# Tuning an antibody against a Labrys NIPSNAP protein

The target is a NIPSNAP family protein from Labrys, or possibly one domain of it. Its modelled binding site is mostly helical, mixing charged side chains with alanines, threonines and a tyrosine.

Target sequence: MIYQLRIYEIFEHNKAAFHARFRDHAVRIMKTYGFDFVSLWETATPERTEFVYLLRWPDAETMKAAWDRFMADEEWQRIKNETVARDGKMVGAIEDRTMQAVDYAPVI

Starting antibody Fv: VH: QVQLVESGGNVVQPGRSLRLSCTASGFTFSDYSMHWVRQAPDKGLEWVAIIWYDSSVKFYADSVKGRFTISRDNSKDTLYLQMNSLRAEDTAVYYCAKDETEKPPGFGMDVWGQGTTVTVSS VL: DIQMTQSPSTLSASVGDRVTITCRASQSVKKFLAWYQQKPGKAPKLLIYKASTLQSGVPSRFSGSGSGTEFTLTISGLQPDDFATYYCQQSLLIFTFGQGTKVEIK

Predicted structure:
């Protein structure tokens, strides 16, 4: 079991559009490829607003296959193109960390 | 002409090992993921394993996981299946098959070999 | 695991008949569904991929439809060459074949 932490820079001027795209389209499409969402959050620092989500995977091969197939998904490609054209760039920097639970961690 | 040719099928005793090969021609082998599919006598098709075009991802059916290893050599246009700890229930015709989708795989197996027969009996 | 269930297991039909084979997935496979034809002693042949896209060289009397959990293969105007076993296969989460449908001459 491995975990994947995703941290997106998002922008105050269009974050409503970002959340609409993620809530209404990305989550659904990602789940069809086996993405298992542990939780999703928004947070802010003085420098930027962040969208954070935690995924759970049985192994690295499953994670890679799911990401490759999601990123090639024709519906997702169309939605990304349409929403960028309409609402502008919605995601800035992305941080990605693959993690293993330590043996004293609570089960999640 | 796109073609897949399997070899290496044999009669072996339980617990032994066998290596199957599949030689590809007529397409750019390194662009396509490859499968092994088997069919026991008078039974349906059972998917066995896939390897991504670049070997970065391998998946196995639960029935063979830990005993079989899929691999490929893109410089020789050849797919392999290493079968260890063979059991009677592994007796089947083994087909290699090409995924129809260029990177990543996803929609079906458009080219199949004619199969190679593996018989595991005491 | 995604289970694929075909019905009927066997059907008897005459040349010229319209036949329909169904395939049901235990959970949505979107359009990641293929149909294969297999004759005794031969390798399977891809007929349909993406649920409804006809493979090159396959006669137009074959058609596929459906998405999600319910799919059909239809043969309009059955020919002598069409007596075979048909398999569906999902490819969304690993790969799973249905148990097959044998189409026999009446």
């Amino acid at each position: 079991m491995i975990y994947q932490l995703r941290i997106y820079e998002i922008f105050e001027h269009n974050k409503a559009a970002f959340h609409a795209r993620f809530r209404d389209h990305a989550v659904r499409i990602m789940k069809t490829y086996g993405f298992d969402f542990v939780s999703l959050w928004e947070t802010a620092t003085p420098e930027r607003t962040e969208f954070v989500y935690l995924l759970r995977w049985p192994d690295a091969e499953t994670m890679k296959a799911a990401w490759d197939r999601f990123m090639a998904d024709e519906e997702w490609q169309r939605i990304k193109n349409e929403t960028v054209a309409r609402d502008g760039k919605m995601v800035g920097a992305i941080e990605d960390r693959t993690m293993q639970a330590v043996d004293y961690a609570p089960v999640i | 002409q796109v073609q897949l040719v399997e070899s290496g099928g044999n009669v072996v005793q339980p617990g032994r090992s066998l290596r199957l090969s599949c030689t590809a021609s007529g397409f750019t082998f390194s662009d396509y993921s490859m499968h092994w599919v088997r069919q026991a006598p008078d039974k349906g098709l059972e998917w066995v394993a896939i390897i991504w075009y670049d070997s970065s991802v391998k998946f196995y059916a639960d029935s063979v996981k830990g005993r079989f290893t899929i691999s490929r050599d893109n410089s020789k246009d050849t797919l392999y299946l290493q079968m260890n700890s063979l059991r009677a229930e592994d007796t089947a015709v083994y087909y290699c098959a090409k995924d129809e989708t260029e990177k990543p795989p996803g929609f079906g197996m458009d080219v199949w070999g004619q199969g190679t027969t593996v018989t595991v009996s005491s | 695991d995604i289970q694929m269930t075909q019905s009927p297991s066997t059907l008897s039909a005459s040349v010229g008949d319209r036949v329909t084979i169904t395939c049901r997935a235990s959970q949505s496979v979107k359009k990641f569904l293929a149909w294969y034809q297999q004759k005794p002693g031969k390798a399977p042949k891809l007929l349909i991929y993406k649920a409804s896209t006809l493979q090159s060289g396959v006669p137009s009397r074959f058609s596929g439809s459906g998405s999600g959990t319910e799919f059909t293969l239809t043969i309009s105007g059955l020919q002598p060459d069409d007596f075979a076993t048909y398999y569906c296969q999902q490819s969304l989460l690993i790969f799973t074949f249905g148990q097959g449908t044998k189409v026999e001459i009446k």

Residues are numbered sequentially along each chain, not by an antibody convention. All structures and outcomes here come from computation, not laboratory measurement.

Initially, heavy-chain Trp52, Ser56, Val57 and Phe59 in CDR-H2 cover target Thr62, Lys64 and Ala65, while heavy-chain Pro104 meets target Asp68. The light chain rests against target Thr32 and Tyr33, forms backbone hydrogen bonds to target Arg69, and pairs its Lys30 with target Asp73. Each trial mutates the running best and is compared with it.

## 1. Heavy-chain Trp52 and Gly106

With leucine in place of heavy-chain Trp52 and tryptophan in place of heavy-chain Gly106, predicted affinity falls sharply. Trp52 had rested on target Ala65, and Gly106 had grazed target Arg69. The variant cannot be placed reliably; lost packing or added crowding could be responsible.

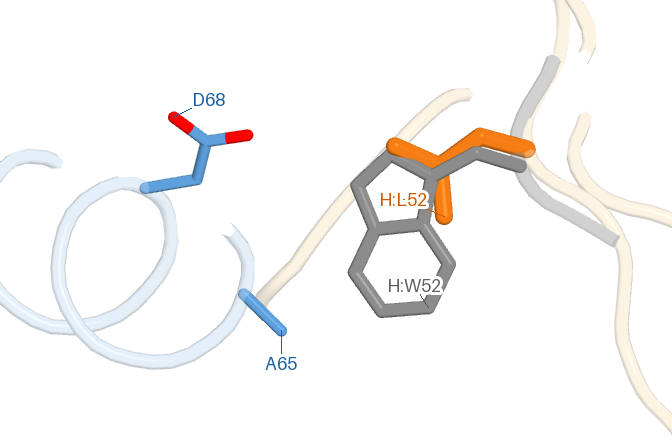
Leucine (orange) in place of heavy-chain Trp52 (gray), overlaid on the earlier pose beside target Ala65 and Asp68 (blue). Each close-up shows one of several predicted models, with close polar atoms joined by dashes; a bond that most other predictions lack is treated as absent in the text.

## 2. Heavy-chain Ser56

Phenylalanine in place of heavy-chain Ser56 leaves predicted affinity about level. The ring keeps the contact with target Lys64 and reaches target Ala60, while heavy-chain Asp54 gains a salt bridge to that lysine. Extra contacts need not improve a design, and the start remains the running best.

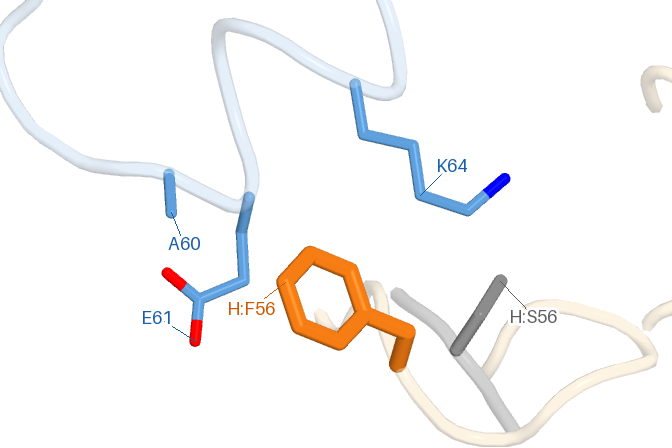
Phenylalanine in place of heavy-chain Ser56, with target Ala60, Glu61 and Lys64.

## 3. Heavy-chain Ser56 and light-chain Ser91

When phenylalanine in place of heavy-chain Ser56 joins glycine in place of light-chain Ser91, predicted affinity rises. Both mutations carry forward.

The ring now spans target Ala60, Glu61 and Lys64, and the glycine preserves serine's backbone hydrogen bond to target Arg69. The heavy-chain Asp54 salt bridge reappears, and target Asp68 meets heavy-chain Trp52 instead of Pro104. Light-chain Lys30 and Leu92 stop packing against target Thr32, though the lysine now hydrogen-bonds to it.

Since phenylalanine alone was neutral, glycine seems to matter, by itself or in combination, perhaps by letting CDR-L3 settle differently.

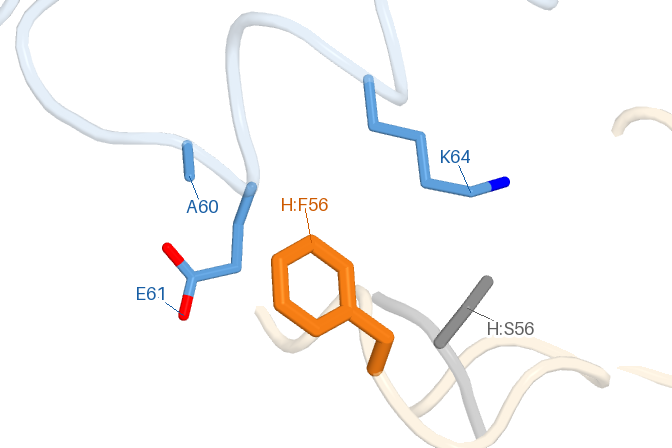
Phenylalanine in place of heavy-chain Ser56, beside target Ala60, Glu61 and Lys64.

## 4. Heavy-chain Phe59

Tyrosine in place of heavy-chain Phe59 makes predicted affinity fall steeply. Phenylalanine had lain across target Glu61, Thr62 and Ala65, whereas the variant has no dependable binding geometry. Only a hydroxyl is added, suggesting that this spot lacks room or a partner for it.

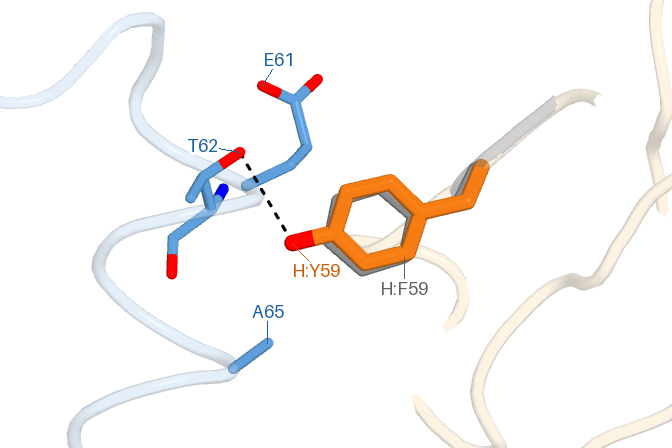
Tyrosine in place of heavy-chain Phe59, with target Glu61, Thr62 and Ala65.

## 5. Heavy-chain Phe59 and Gly106

This trial combines tyrosine in place of heavy-chain Phe59 with aspartate in place of heavy-chain Gly106, and predicted affinity falls far. An acid might in principle pair with nearby target Arg69, but it does not rescue the tyrosine, and the new contacts are too uncertain to read.

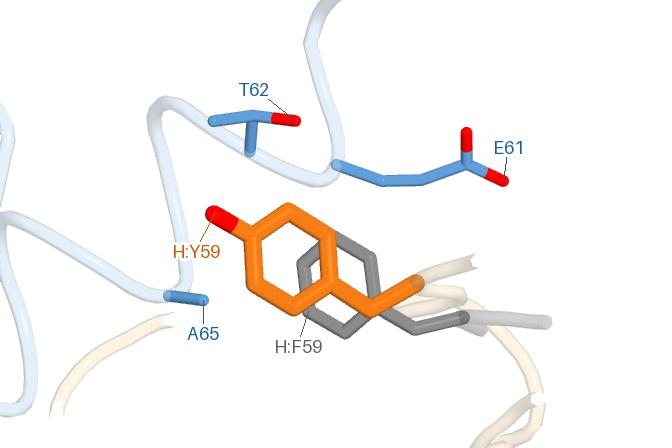
Tyrosine in place of heavy-chain Phe59, near target Glu61, Thr62 and Ala65.

## 6. Heavy-chain Phe59

With glutamate in place of heavy-chain Phe59, predicted affinity again falls heavily. No convincing complex emerges. Plausibly, the mutation sacrifices the ring's packing while bringing negative charge near target Glu61.

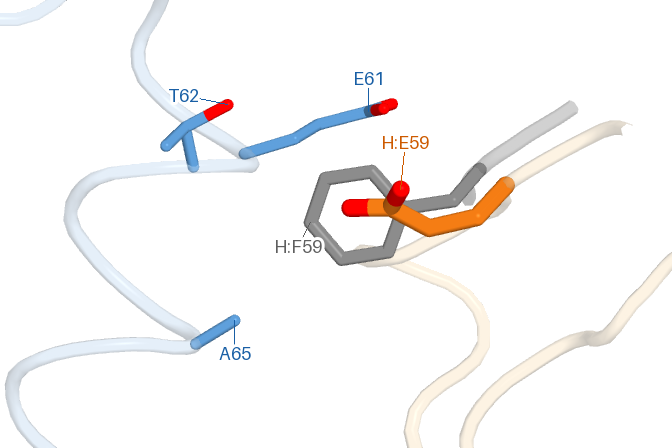
Glutamate in place of heavy-chain Phe59, with target Glu61, Thr62 and Ala65.

## 7. Light-chain Leu93

Asparagine in place of light-chain Leu93 brings a large fall in predicted affinity. Leucine had only brushed target Tyr33, Ala65, Ala66 and Arg69, yet the antibody's placement becomes uncertain. Even a lightly touching side chain may fill a nonpolar space that suits an amide poorly.

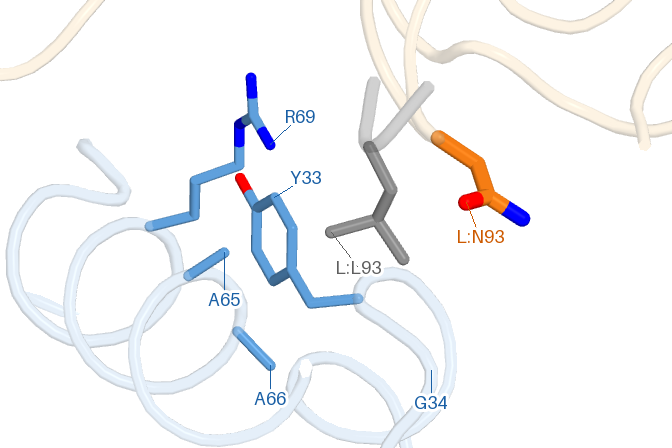
Asparagine in place of light-chain Leu93, overlaid on the earlier pose near target Tyr33, Ala65, Ala66 and Arg69.

## 8. Heavy-chain Phe56 and light-chain Gly91

Given arginine in place of heavy-chain Phe56 and methionine in place of light-chain Gly91, predicted affinity falls sharply. Arginine could repel target Lys64, where the ring had rested, and methionine could disturb the backbone bond to target Arg69. Without a trustworthy structure or separate trials, neither can be singled out.

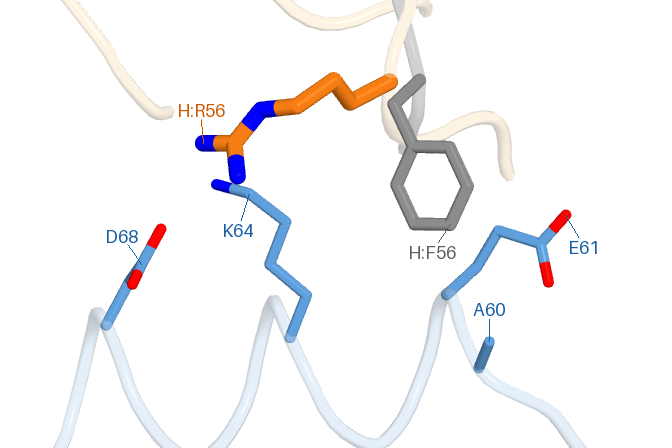
Arginine in place of heavy-chain Phe56, superimposed on the earlier pose with target Ala60, Glu61, Lys64 and Asp68.

## 9. Light-chain Leu93

With aspartate in place of light-chain Leu93, predicted affinity falls far below the running best. As with asparagine, the binding arrangement is unresolved. Both results suggest that the surface around target Ala65 and Ala66 prefers a hydrophobic neighbor.

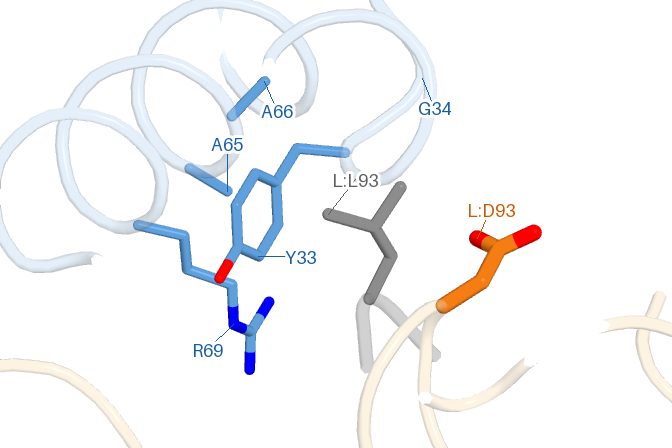
Aspartate in place of light-chain Leu93, overlaid on the earlier pose near target Tyr33, Ala65, Ala66 and Arg69.

## 10. Light-chain Leu92

Lysine in place of light-chain Leu92 causes a steep fall in predicted affinity. Leucine had leaned on target Tyr33, with a backbone hydrogen bond to target Arg69. The variant's contacts are unclear, but a positive charge near that arginine is probably unwelcome.

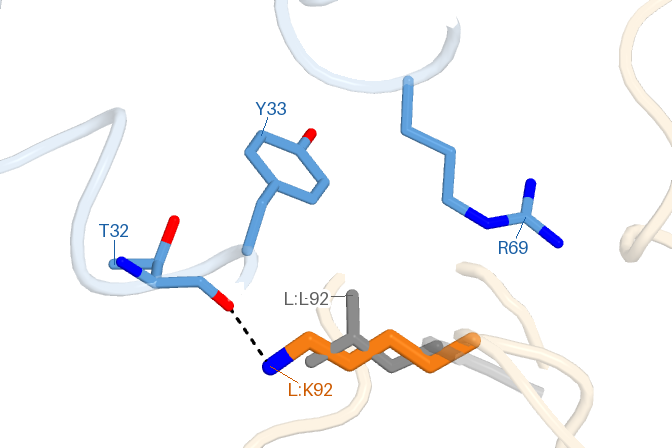
Lysine in place of light-chain Leu92, with target Thr32, Tyr33 and Arg69.

## 11. Light-chain Leu92

With isoleucine in place of light-chain Leu92, predicted affinity rises, and the mutation is kept. Isoleucine retains leucine's contacts and adds target Thr32, perhaps because branching nearer the backbone fits this surface better.

Light-chain Lys30 trades its hydrogen bond to target Thr32 for packing and gains a salt bridge to target Glu75. Light-chain Leu93 settles onto target Ala66, while heavy-chain Pro104 leaves target Ala72.

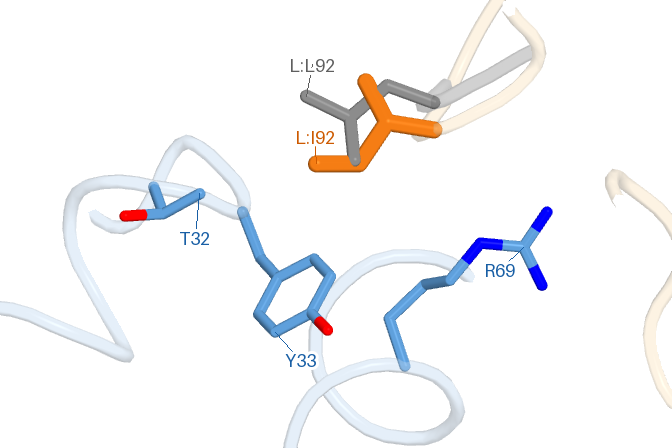
Isoleucine in place of light-chain Leu92, with target Thr32, Tyr33 and Arg69.

## 12. Heavy-chain Pro104

Tyrosine in place of heavy-chain Pro104 leaves predicted affinity essentially unchanged, so proline stays. Where proline skimmed target Arg69, tyrosine lies against target Asp68 and Ala72, and heavy-chain Trp52 reaches the arginine. However, light-chain Leu93 loses its packing against target Ala66, possibly offsetting the gains.

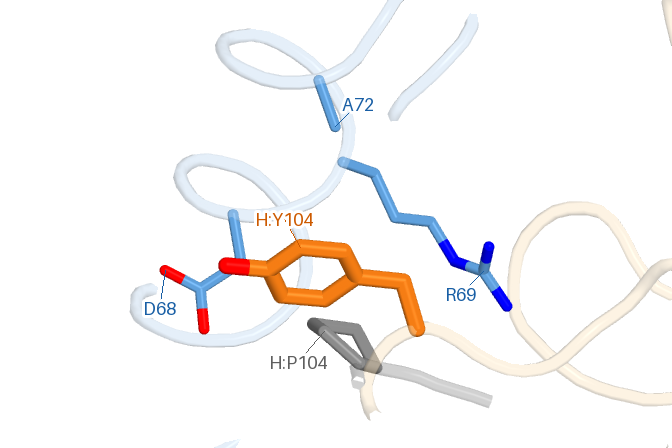
Tyrosine in place of heavy-chain Pro104, with target Asp68, Arg69 and Ala72.

## 13. Light-chain Ser28

With tyrosine in place of light-chain Ser28, predicted affinity falls. The ring presses on target Thr32, which serine scarcely reached, and heavy-chain Pro104 gains packing against target Arg69. These contacts do not explain the decline.

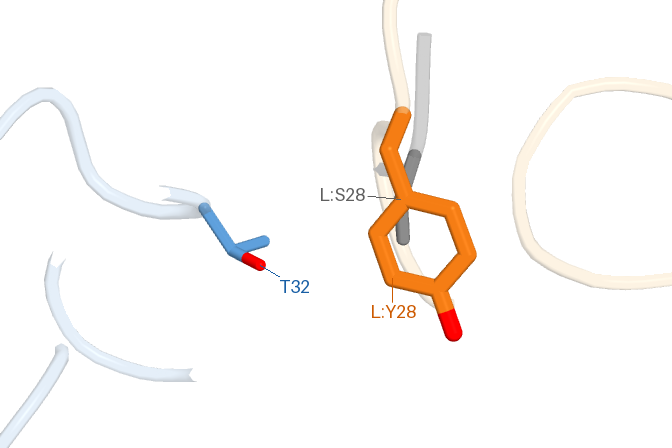
Tyrosine in place of light-chain Ser28, beside target Thr32.

## 14. Heavy-chain Pro105

Tyrosine in place of heavy-chain Pro105 makes predicted affinity rise, giving a new running best. The backbone hydrogen bond to target Arg69 persists, now joined by packing and further hydrogen bonding to the same residue. Heavy-chain Gly106 also gains a backbone bond to it. Tyrosine offers both a flat face and a polar group, so it probably helps CDR-H3 enclose the arginine.

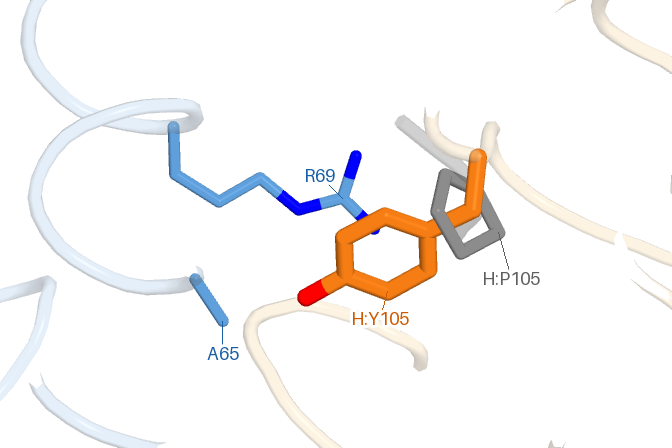
Tyrosine in place of heavy-chain Pro105, with target Ala65 and Arg69.

## 15. Heavy-chain Phe59 and light-chain Lys50

Pairing tyrosine in place of heavy-chain Phe59 with proline in place of light-chain Lys50 produces a large fall in predicted affinity. The complex cannot be modelled with confidence. Proline cannot reproduce lysine's salt bridge to target Glu74, but this tyrosine was already damaging alone, so proline's share is unknown.

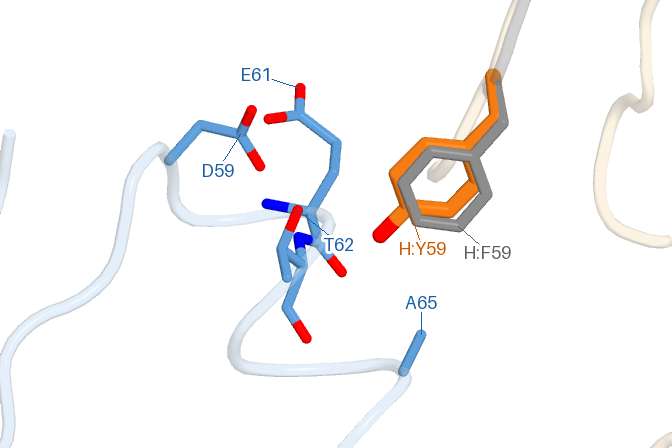
Tyrosine in place of heavy-chain Phe59, overlaid on the earlier pose with target Asp59, Glu61, Thr62 and Ala65.

## 16. Heavy-chain Pro104

With leucine in place of heavy-chain Pro104, predicted affinity falls sharply. Proline had grazed target Asp68; leucine makes no lasting contact, and heavy-chain Gly106 loses its backbone bond to target Arg69. Proline may support the loop's present shape, although tyrosine was tolerated here before the neighboring position changed.

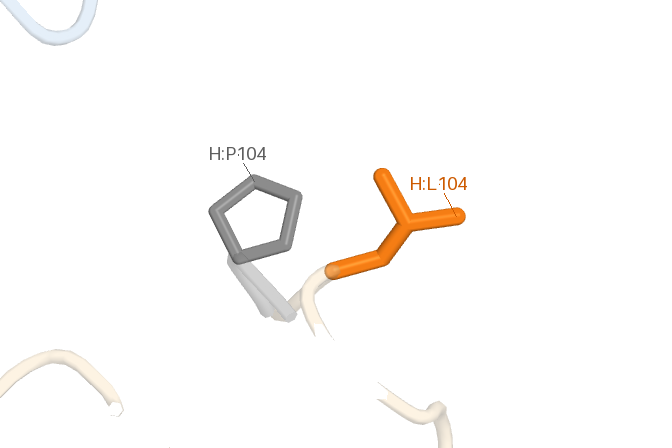
Leucine in place of heavy-chain Pro104, with the old binder overlaid on the new pose and no target residue near enough to draw.

## What this target wants

The overall best comes from trial 14, with predicted affinity far above the start and a confidently modelled interface. It carries heavy-chain Phe56 and Tyr105 and light-chain Gly91 and Ile92.

Final sequence: VH: QVQLVESGGNVVQPGRSLRLSCTASGFTFSDYSMHWVRQAPDKGLEWVAIIWYDSFVKFYADSVKGRFTISRDNSKDTLYLQMNSLRAEDTAVYYCAKDETEKPYGFGMDVWGQGTTVTVSS VL: DIQMTQSPSTLSASVGDRVTITCRASQSVKKFLAWYQQKPGKAPKLLIYKASTLQSGVPSRFSGSGSGTEFTLTISGLQPDDFATYYCQQGILIFTFGQGTKVEIK

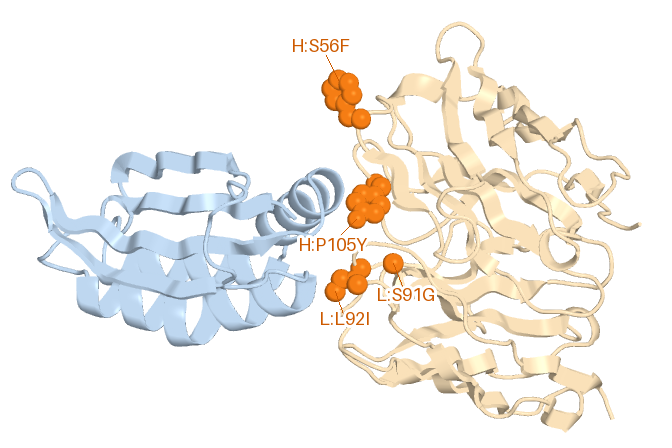
The final complex, with the target pale blue, the binder pale orange and side chains that differ from the start as orange spheres.

The predictions favor surrounding target Arg69, with aromatic packing from heavy-chain Tyr105 and light-chain Phe32, and backbone hydrogen bonds from heavy-chain Tyr105 and Gly106 and light-chain Gly91 and Ile92.

They also favor hydrophobic side chains along the helices. Heavy-chain Trp52, Val57 and Phe59 and light-chain Leu93 cover the target from Glu61 to Ala66, while light-chain Ile92 fits target Thr32 and Tyr33. Heavy-chain Phe56 is not among the final contacts, so its contribution is uncertain. Light-chain Lys30 and Lys50 complement the target's acidic Asp73, Glu74 and Glu75, though Lys30 also sits near the like charge of target Arg28.

The predictions argue against polar or charged replacements at heavy-chain position 59 and light-chain positions 92 and 93, against leucine at heavy-chain position 104, and against tyrosine at light-chain position 28.